Our target is a DM2 domain-containing protein from Pseudomonadota, with this sequence: MATKTTEKKAAAPKSAPKKETATKAASGTKPNALQQPLKPSPELAAIVGDNPLPRGEVVSKVWEHIKKHNLQNPENKREILADDKLKKIFGKDKCSMFEMNKHLAAHLKS

The site spans a helical surface and a neighboring loop. We approach it with this antibody Fv: VH: EVQLVESGGGLVQPGGSLRLSCAASGFTFSKSFMNWVRQAPGKGLEWVGQIQNKANSYTTHYAESVKGRFTISRDDSKNSLYLQMNSLKTEDTAVYYCAREDPAKLKVDYWGQGTTVTVSS VL: DIVMTQTPLSLSVTPGQPASISCKSSQSLLLLYSKNVLNWVLQKPGQSPQRLIYEVSKRASGVPDRFSGSGSGTDFTLKISRVEAEDVGVYYCMQVGRTSTFGQGTKLEIK

Co-folded model of the target and the binder:
């Protein structure tokens, strides 16, 4: 019975009449939280602009910058070779595409 | 013509060890990333691990199910990839494939014919 | 860890008809990586796996144009516009991140 366990879901102030609305952090991504515009830091704004943007748009604009300026390592497409703007975000000369999200998150405020 | 030929499979008891080899030809082995992928009888494909090239410090990554028990290595002078398997379990029974990865294009494009490992008492 | 979930797990198609296979990731690949990290692999009966689609939508050399891939984020699709007898086999999606994972596979059969 796939009941309860449940679960490590977040919890209690959730409405019960329908399904519980869970505030699960790991997988409990609510559409509104992902759509919420986040304000870029001054360093990130040099790439994506000053206006608050949803996280998905921030990632897309950063990838537009990376592709426009050919910042992927031609010998290893997983690796981003930082230009001057991206160095201020990564804090180093290069970053894996798989680690980039952590750096971008540090430069976004709700 | 790209060729990948796995060898070293066989029957081994639980807790035992086995070393697989993959001989490569027809491409610049030293620039490639290499992967091990396995397939248990009647099951789907499961990624085992990857080893990167010299320019990336031969960095390795492993599936959680094999981490600490399996070690991937390579010898670029012999165009050879290896998988050392220790502390083998019955769930490690599978056909093991080596697969070439082109890091410049993020594609895993050529696969060997596989070698069979059976872990059974 | 990123889980790749394929649907359906099996499908049976009349020759000449289209087929569609869905692959969903547990986390957005666009938010974590570029969408270029999603591949499709085919394993025909009795054969080794072979690459079919890379970078979401690019066909590998020799793959007929009746195969197409699409998608972004968490949702990806492989379509076969007209299934032929040679298309039978098991189709896997594969995300190629720091570690890699396959979907469960979708067995395509001819009715």
């Amino acid at each position: 019975m796939a009941t309860k366990t449940t679960e490590k879901k977040a919890a209690a102030p959730k409405s019960a009449p329908k399904k519980e609305t869970a505030t699960k952090a790991a997988s409990g991504t609510k559409p509104n939280a992902l759509q919420q515009p986040l304000k870029p830091s001054p360093e990130l704004a040099a790439i994506v602009g000053d206006n608050p943007l949803p996280r998905g748009e921030v990632v897309s604009k950063v990838w537009e910058h990376i592709k426009k300026h050919n910042l992927q390592n031609p010998e290893n497409k997983r690796e981003i070779l930082a230009d001057d703007k991206l160095k201020k975000i990564f804090g180093k000369d290069k970053c894996s595409m798989f680690e980039m999200n952590k750096h971008l998150a540090a430069h976004l405020k709700s | 013509e790209v060729q990948l030929v796995e060898s070293g499979g066989g029957l081994v008891q639980p807790g035992g060890s086995l070393r697989l080899s993959c001989a490569a030809s027809g491409f610049t082995f030293s620039k490639s990333f290499m992967n091990w992928v396995r397939q248990a009888p009647g099951k789907g494909l499961e990624w085992v691990g990857q080893i990167q090239n010299k320019a990336n410090s031969y960095t390795t990554h492993y599936a959680e199910s094999v981490k600490g028990r399996f070690t991937i290595s390579r010898d670029d002078s012999k165009n050879s990839l290896y998988l050392q398997m220790n502390s083998l379990k019955t769930e490690d029974t599978a056909v093991y494939y080596c697969a070439r990865e082109d890091p410049a294009k993020l594609k895993v494009d050529y696969w060997g014919q596989g070698t069979t490992v059976t872990v059974s008492s | 860890d990123i889980v790749m979930t394929q649907t359906p797990l099996s499908l049976s198609v009349t020759p000449g008809q289209p087929a569609s296979i869905s692959c969903k990731s547990s986390q957005s690949l666009l938010l974590l990586y570029s969408k270029n990290v999603l591949n499709w692999v085919l394993q025909k009966p009795g054969q080794s796996p072979q690459r079919l689609i890379y970078e979401v939508s690019k066909r590998a050399s020799g793959v007929p144009d009746r195969f197409s891939g699409s998608g972004s984020g968490t949702d990806f699709t492989l379509k076969i516009s007209r299934v032929e007898a040679e298309d039978v086999g098991v189709y896997y999606c594969m995300q190629v991140g720091r570690t890699s994972t396959f979907g469960q596979g979708t067995k395509l059969e001819i009715k």

The target's helices present V59, W63, M97 and F98, and its loop carries N76, K77 and R78. Binder residues are marked VH or VL and numbered sequentially along each chain; unmarked residues are the target's. Every structure and binding outcome here is predicted, and none is measured. Each round mutates the best design so far, the baseline, and only improvements carry forward.

## Round 1

We begin with VL L31G/S34G in CDR-L1. The leucine rests against L34 and R55, while the serine grazes W63 and M97. With these mutations, the prediction goes, the binder may well bind much as before. The pose shifts, and VL G34 gains a backbone hydrogen bond to K67, perhaps offsetting the lost packing.

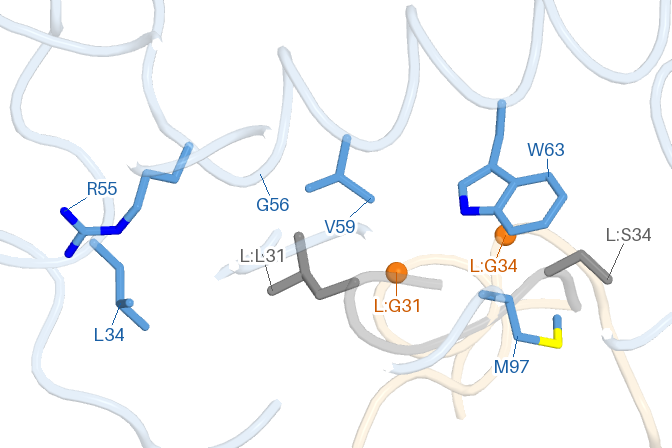
VL L31G/S34G near target L34, R55 and W63, with old side chains gray, new ones orange and target residues blue. In every panel, a dashed line is a polar contact in that particular model; the text goes by what most predictions agree on, which may be fewer bonds.

## Round 2

Next comes VH E101W/L106W with VL L31A/G97L. In VH, the glutamate forms a salt bridge with R78, and the leucine lies against K77, R78 and M97. In VL, the leucine meets L34 and R55, and the glycine brushes R78 and F98. Edited this way, the binder is expected to bind less strongly. No reliable pose emerges, though crowding around R78 is plausible.

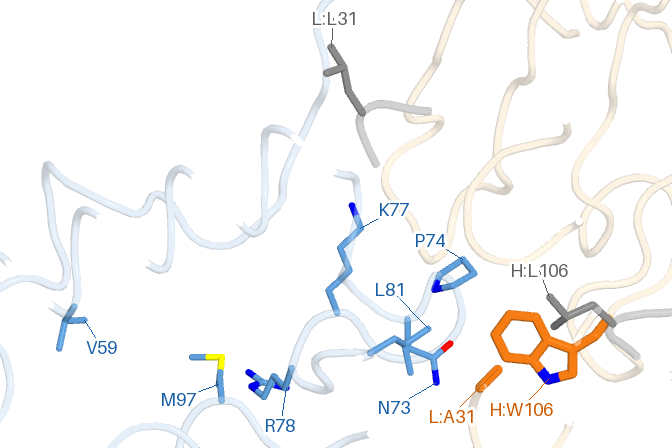
VH L106W and VL L31A, with target V59, K77, R78 and M97.

## Round 3

VL Y33N removes an aromatic ring that sits against F98. The mutation is predicted to be about neutral for binding. The antibody docks differently, with the asparagine against W63, which suggests that CDR-L1 has more than one way to meet the helices.

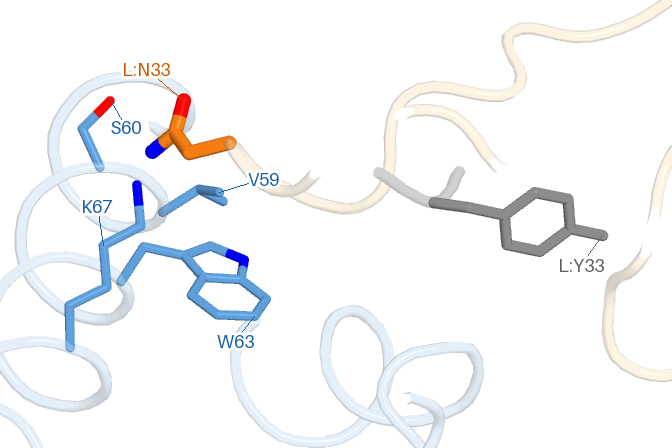
VL Y33N near target W63, with the old binder laid onto the new pose.

## Round 4

Now take VH N56R with VL L31F/Y33Q/R98G. The asparagine hydrogen-bonds to N76, the leucine contacts L34 and R55, and the tyrosine and arginine both lean on F98. The model reports impaired binding. Without a dependable pose, we cannot say which change matters.

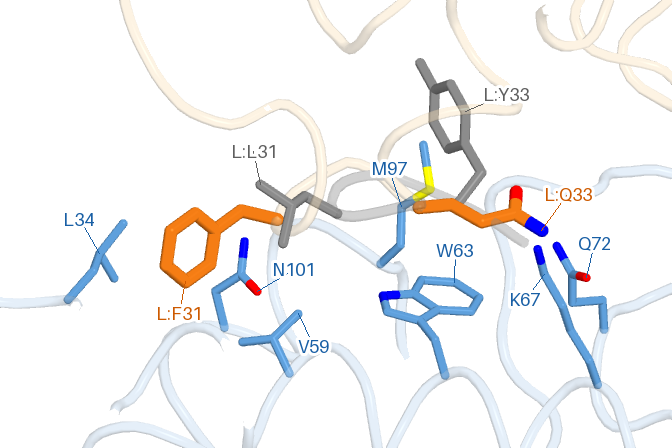
VL L31F/Y33Q, with target L34, V59 and W63.

## Round 5

Here we try VH F33Q/P103E/A104Y with VL Y33M. VH P103 touches N76 and shares a backbone hydrogen bond with K77. VH F33 and VH A104 skim the same loop, while VL Y33 meets F98. So mutated, the modelled binder may well bind less avidly. Its placement is uncertain, but losing proline's rigidity could unsettle CDR-H3.

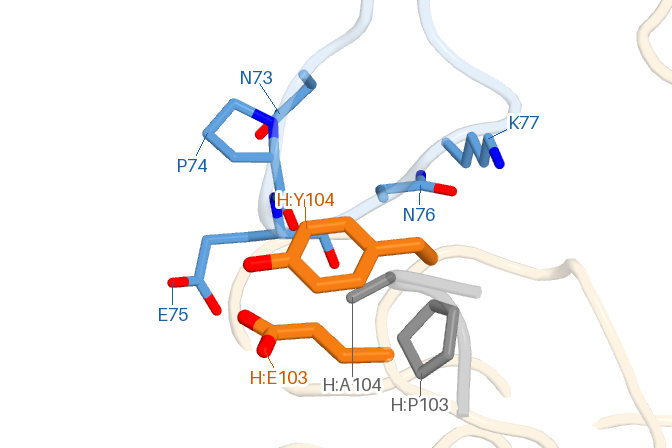
VH P103E/A104Y laid onto the earlier pose, beside target N73 through K77.

## Round 6

What about VH E101W alone, replacing the salt-bridge partner of R78? If we make this mutation, the binder is predicted to bind less strongly. No trustworthy pose results, but the effect now belongs to one position. The lost negative charge is a likely cause, although tryptophan's bulk may contribute.

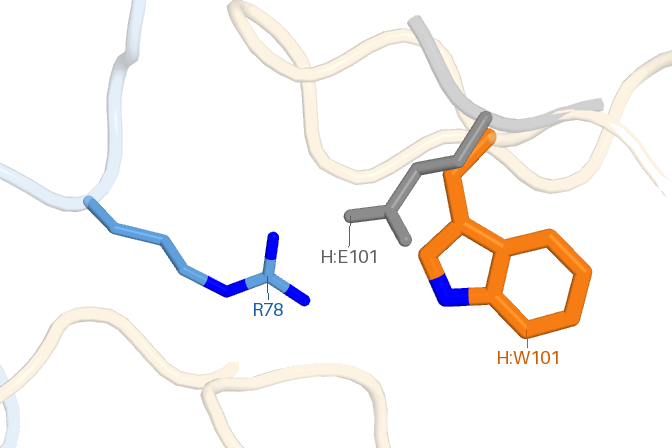
VH E101W laid onto the earlier pose, beside target R78.

## Round 7

VL L31Q/R98K changes the leucine against L34 and R55 and the arginine against F98. The pair is computed to be favorable for binding, and becomes our baseline. In a different pose, the glutamine meets G56 and makes a backbone hydrogen bond to N101, while the lysine stays on F98. Reseating CDR-L1 may explain the gain, though neither mutation is tested alone.

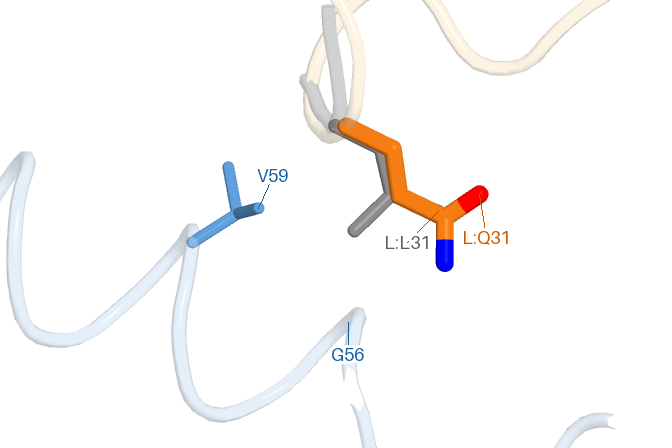
VL L31Q near target G56 and V59, with the old binder laid onto the new pose.

## Round 8

We turn to VL L30F/S34G/K35P/K98E. The leucine only brushes V59, S60 and W63, and the serine rests on W63. VL K35 has no consistent partner, and VL K98 contacts F98. The model returns improved binding, so all four carry forward.

The phenylalanine now lies against S60 and W63, and the proline against W63 and M97, while the glutamate keeps F98. As the pose shifts, VL V96 gains a backbone hydrogen bond to R78, and VL Y33 gives up its bond to W63 and its packing on M97. Better nonpolar cover for W63 may outweigh those losses.

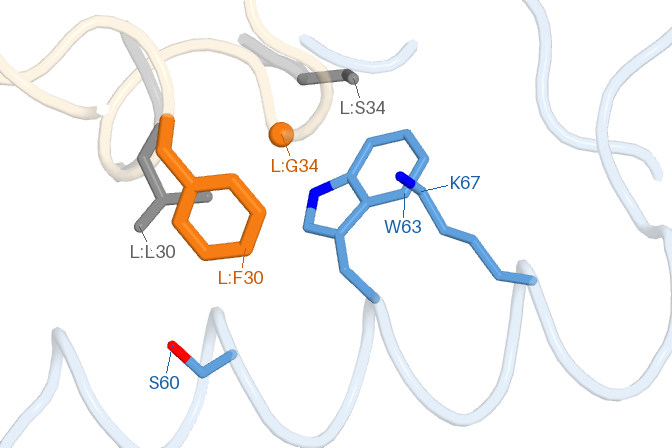
VL L30F/S34G, with target S60, W63 and K67.

## Round 9

Consider VH F33Y/P103K with VL L32T/G34F. In VH, the phenylalanine grazes N76 and R78, and the proline holds N76 and K77. In VL, the leucine's backbone bonds to N101, and the glycine skims W63. With these mutations, the predicted binder may well bind far less avidly. The pose is unresolved; one suspect is a new lysine beside an already positive loop.

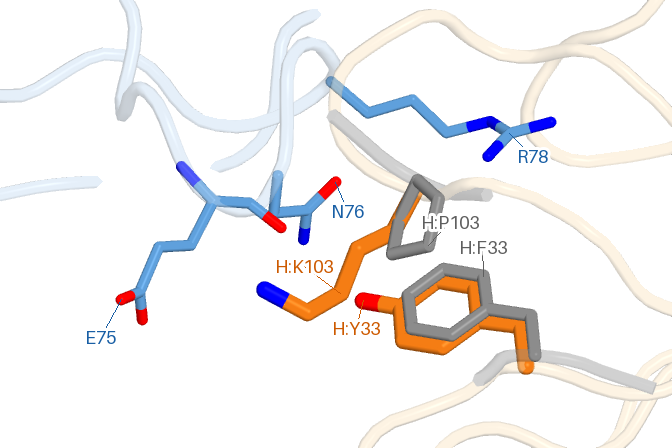
VH F33Y/P103K laid onto the earlier pose, near target E75, N76 and R78.

## Round 10

Next is VH P103L/A104L with VL Y33I/G97D. The proline engages N76 and K77, the alanine E75 and the tyrosine F98, while the glycine's backbone bonds to R78. Edited like this, the binder is expected to bind much less strongly.

Both leucines preserve the old contacts, but the isoleucine makes only glancing ones. The pose shifts, and the hydrogen bonds from VL position 97 to R78 and from VH N56 to N76 disappear. Notice that an aspartate near an arginine does not guarantee a salt bridge. Glycine's small size may matter more here.

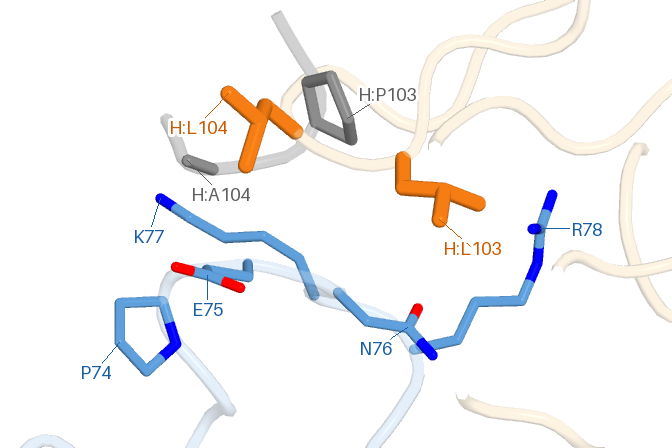
VH P103L/A104L, with target P74 through R78.

## Round 11

VH Q52R changes a CDR-H2 glutamine that has no lasting contact with the target. The mutation is predicted to be favorable for binding, and joins the baseline. The arginine sits near R78, where like charges should repel, so that contact does not explain the result. The benefit may be indirect, since the pose shifts and VL Q31 gains packing against V59.

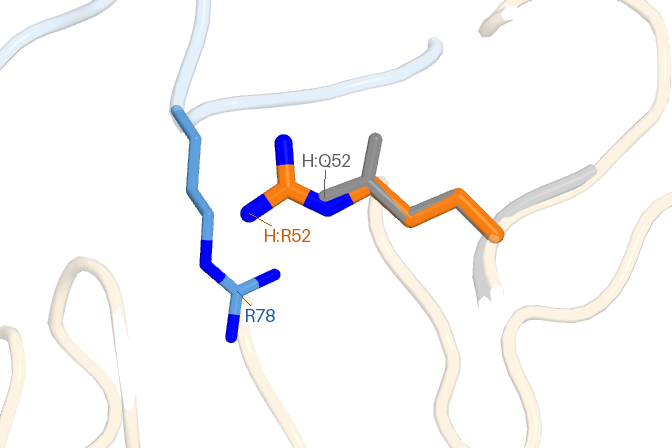
VH Q52R near target R78, with the old binder laid onto the new pose.

## Round 12

Now we combine VH E101R/A104L with VL P35Y/E55W. The VH glutamate pairs with R78 and the VL glutamate with K77; the alanine brushes that loop, and the proline covers W63. The computed result is severely impaired binding. We get no convincing pose, but removing both salt bridges, with one charge reversed, is a likely cause.

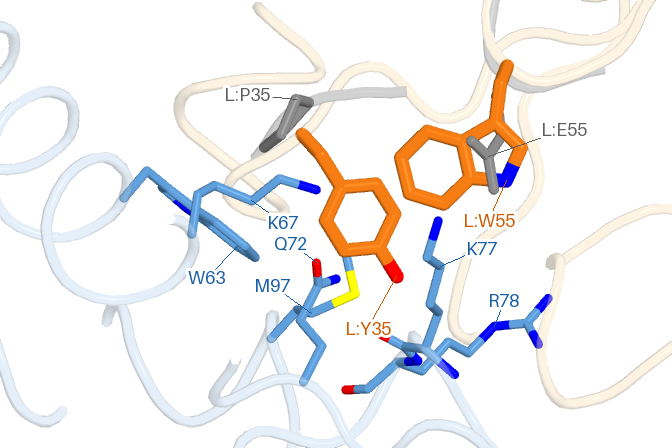
VL P35Y/E55W laid onto the earlier pose, near target W63, K77 and M97.

## Round 13

This round brings VH F33Y/R52N/L106Y with VL Q31Y. The phenylalanine touches N76, the arginine neighbors R78, and the leucine lies along K77 and R78. The glutamine contacts L34, V59 and N101. With this set, the binder may well bind far less avidly, according to the model.

The VH tyrosines add hydrogen bonds to N76, Q72 and the K77 backbone. However, VL position 31 loses V59 and N101, and VL F30 loses its packing on W63. Extra bonds at the loop apparently cannot make up for a looser hold on the helices, and losing VH R52 may also count.

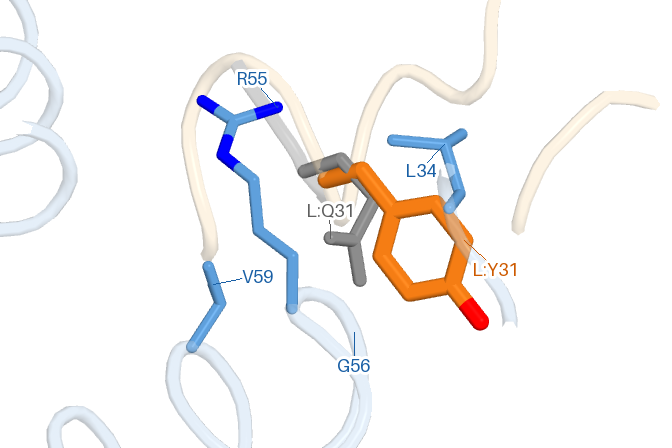
VL Q31Y, with target L34, R55, G56 and V59.

## Round 14

VH F33I with VL V96I alters the ring against N76 and the valine whose backbone bonds to R78. If we make both mutations, predicted binding is weaker. The pose shifts and both isoleucines merely graze R78, although VH R52 now presses against it. The lost packing and hydrogen bond could each be responsible.

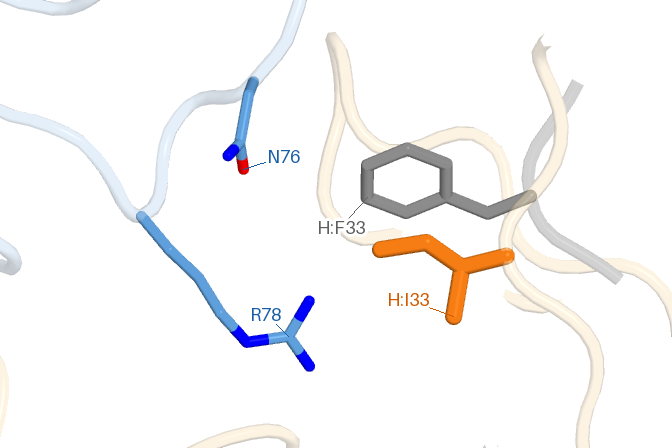
VH F33I, with target N76 and R78.

## Round 15

VL Q27Y/V96G replaces that same valine, along with a glutamine that has no regular target partner. The pair is modelled as unfavorable for binding. The glycine keeps the bond to R78 and the tyrosine finds no steady partner, so the contacts offer no explanation. Perhaps the valine helps shape CDR-L3.

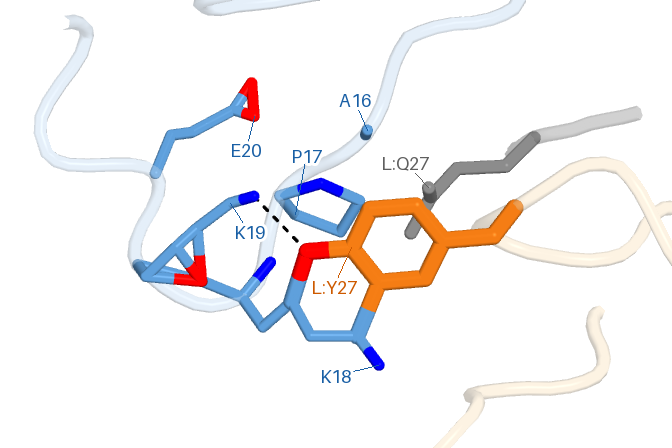
VL Q27Y, with target A16 through E20.

## Round 16

Take VH N56Y with VL F30Y/Y33H/E98Y. The asparagine bonds to N76, the phenylalanine covers V59, S60 and W63, and the other two meet F98. The model gives greatly impaired binding.

VH Y56 hydrogen-bonds to N73, N76 and E79, but the pose shifts. VL positions 30 and 31 lose their packing on V59, and VL V96 loses its bond to R78. Again, gains in VH seem to come with costlier losses in VL.

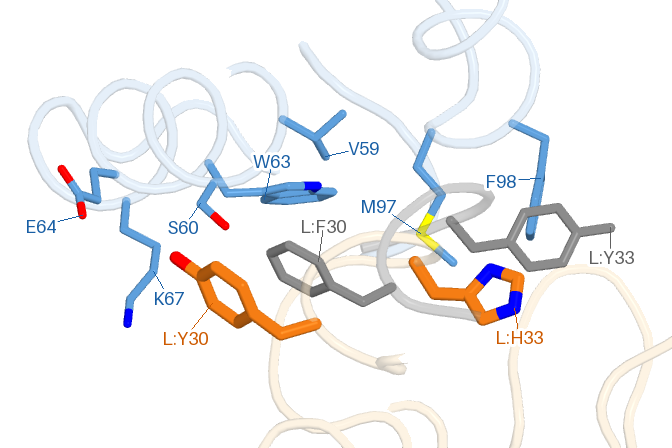
VL F30Y/Y33H, with target V59, W63, M97 and F98.

## What the target wants

The best design carries VH Q52R and VL L30F/L31Q/S34G/K35P/R98E. It is predicted to bind far better than the start, with moderate confidence in its interface. Here is its sequence: VH: EVQLVESGGGLVQPGGSLRLSCAASGFTFSKSFMNWVRQAPGKGLEWVGQIRNKANSYTTHYAESVKGRFTISRDDSKNSLYLQMNSLKTEDTAVYYCAREDPAKLKVDYWGQGTTVTVSS VL: DIVMTQTPLSLSVTPGQPASISCKSSQSLFQLYGPNVLNWVLQKPGQSPQRLIYEVSKRASGVPDRFSGSGSGTDFTLKISRVEAEDVGVYYCMQVGETSTFGQGTKLEIK

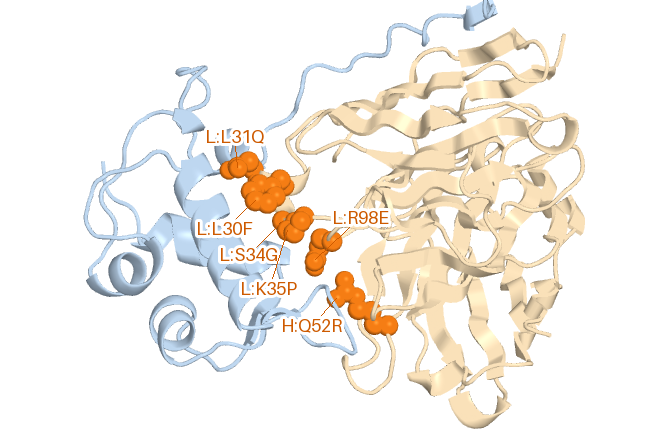
The whole complex, with the target pale blue, the binder pale orange and side chains that differ from the start as orange spheres.

At the target's positive loop, the predictions favor two acidic partners, VH E101 for R78 and VL E55 for K77, though only the first is tested alone. Around them, they favor aromatic VH F33 and polar VH N56 at N76, with nonpolar VH P103 and VH L106 along the loop. Compact VL V96 and VL G97 offer their backbones to R78. Arginine at VH position 52 is preferred despite its charge.

On the helices, they favor nonpolar rings, VL F30 and VL P35, against W63. VL Q31 reaches L34 and V59 and, like VL L32, bonds to N101 through its backbone. VL Y33 and VL E98 cover F98, a contact that several side chains can make from VL position 98.

Most of these preferences come from grouped mutations, so hold them loosely. The predictions argue against trading the salt-bridging glutamates for bulky or positive residues, and against adding large side chains for extra hydrogen bonds when the light chain loses its hold on V59, W63 or N101.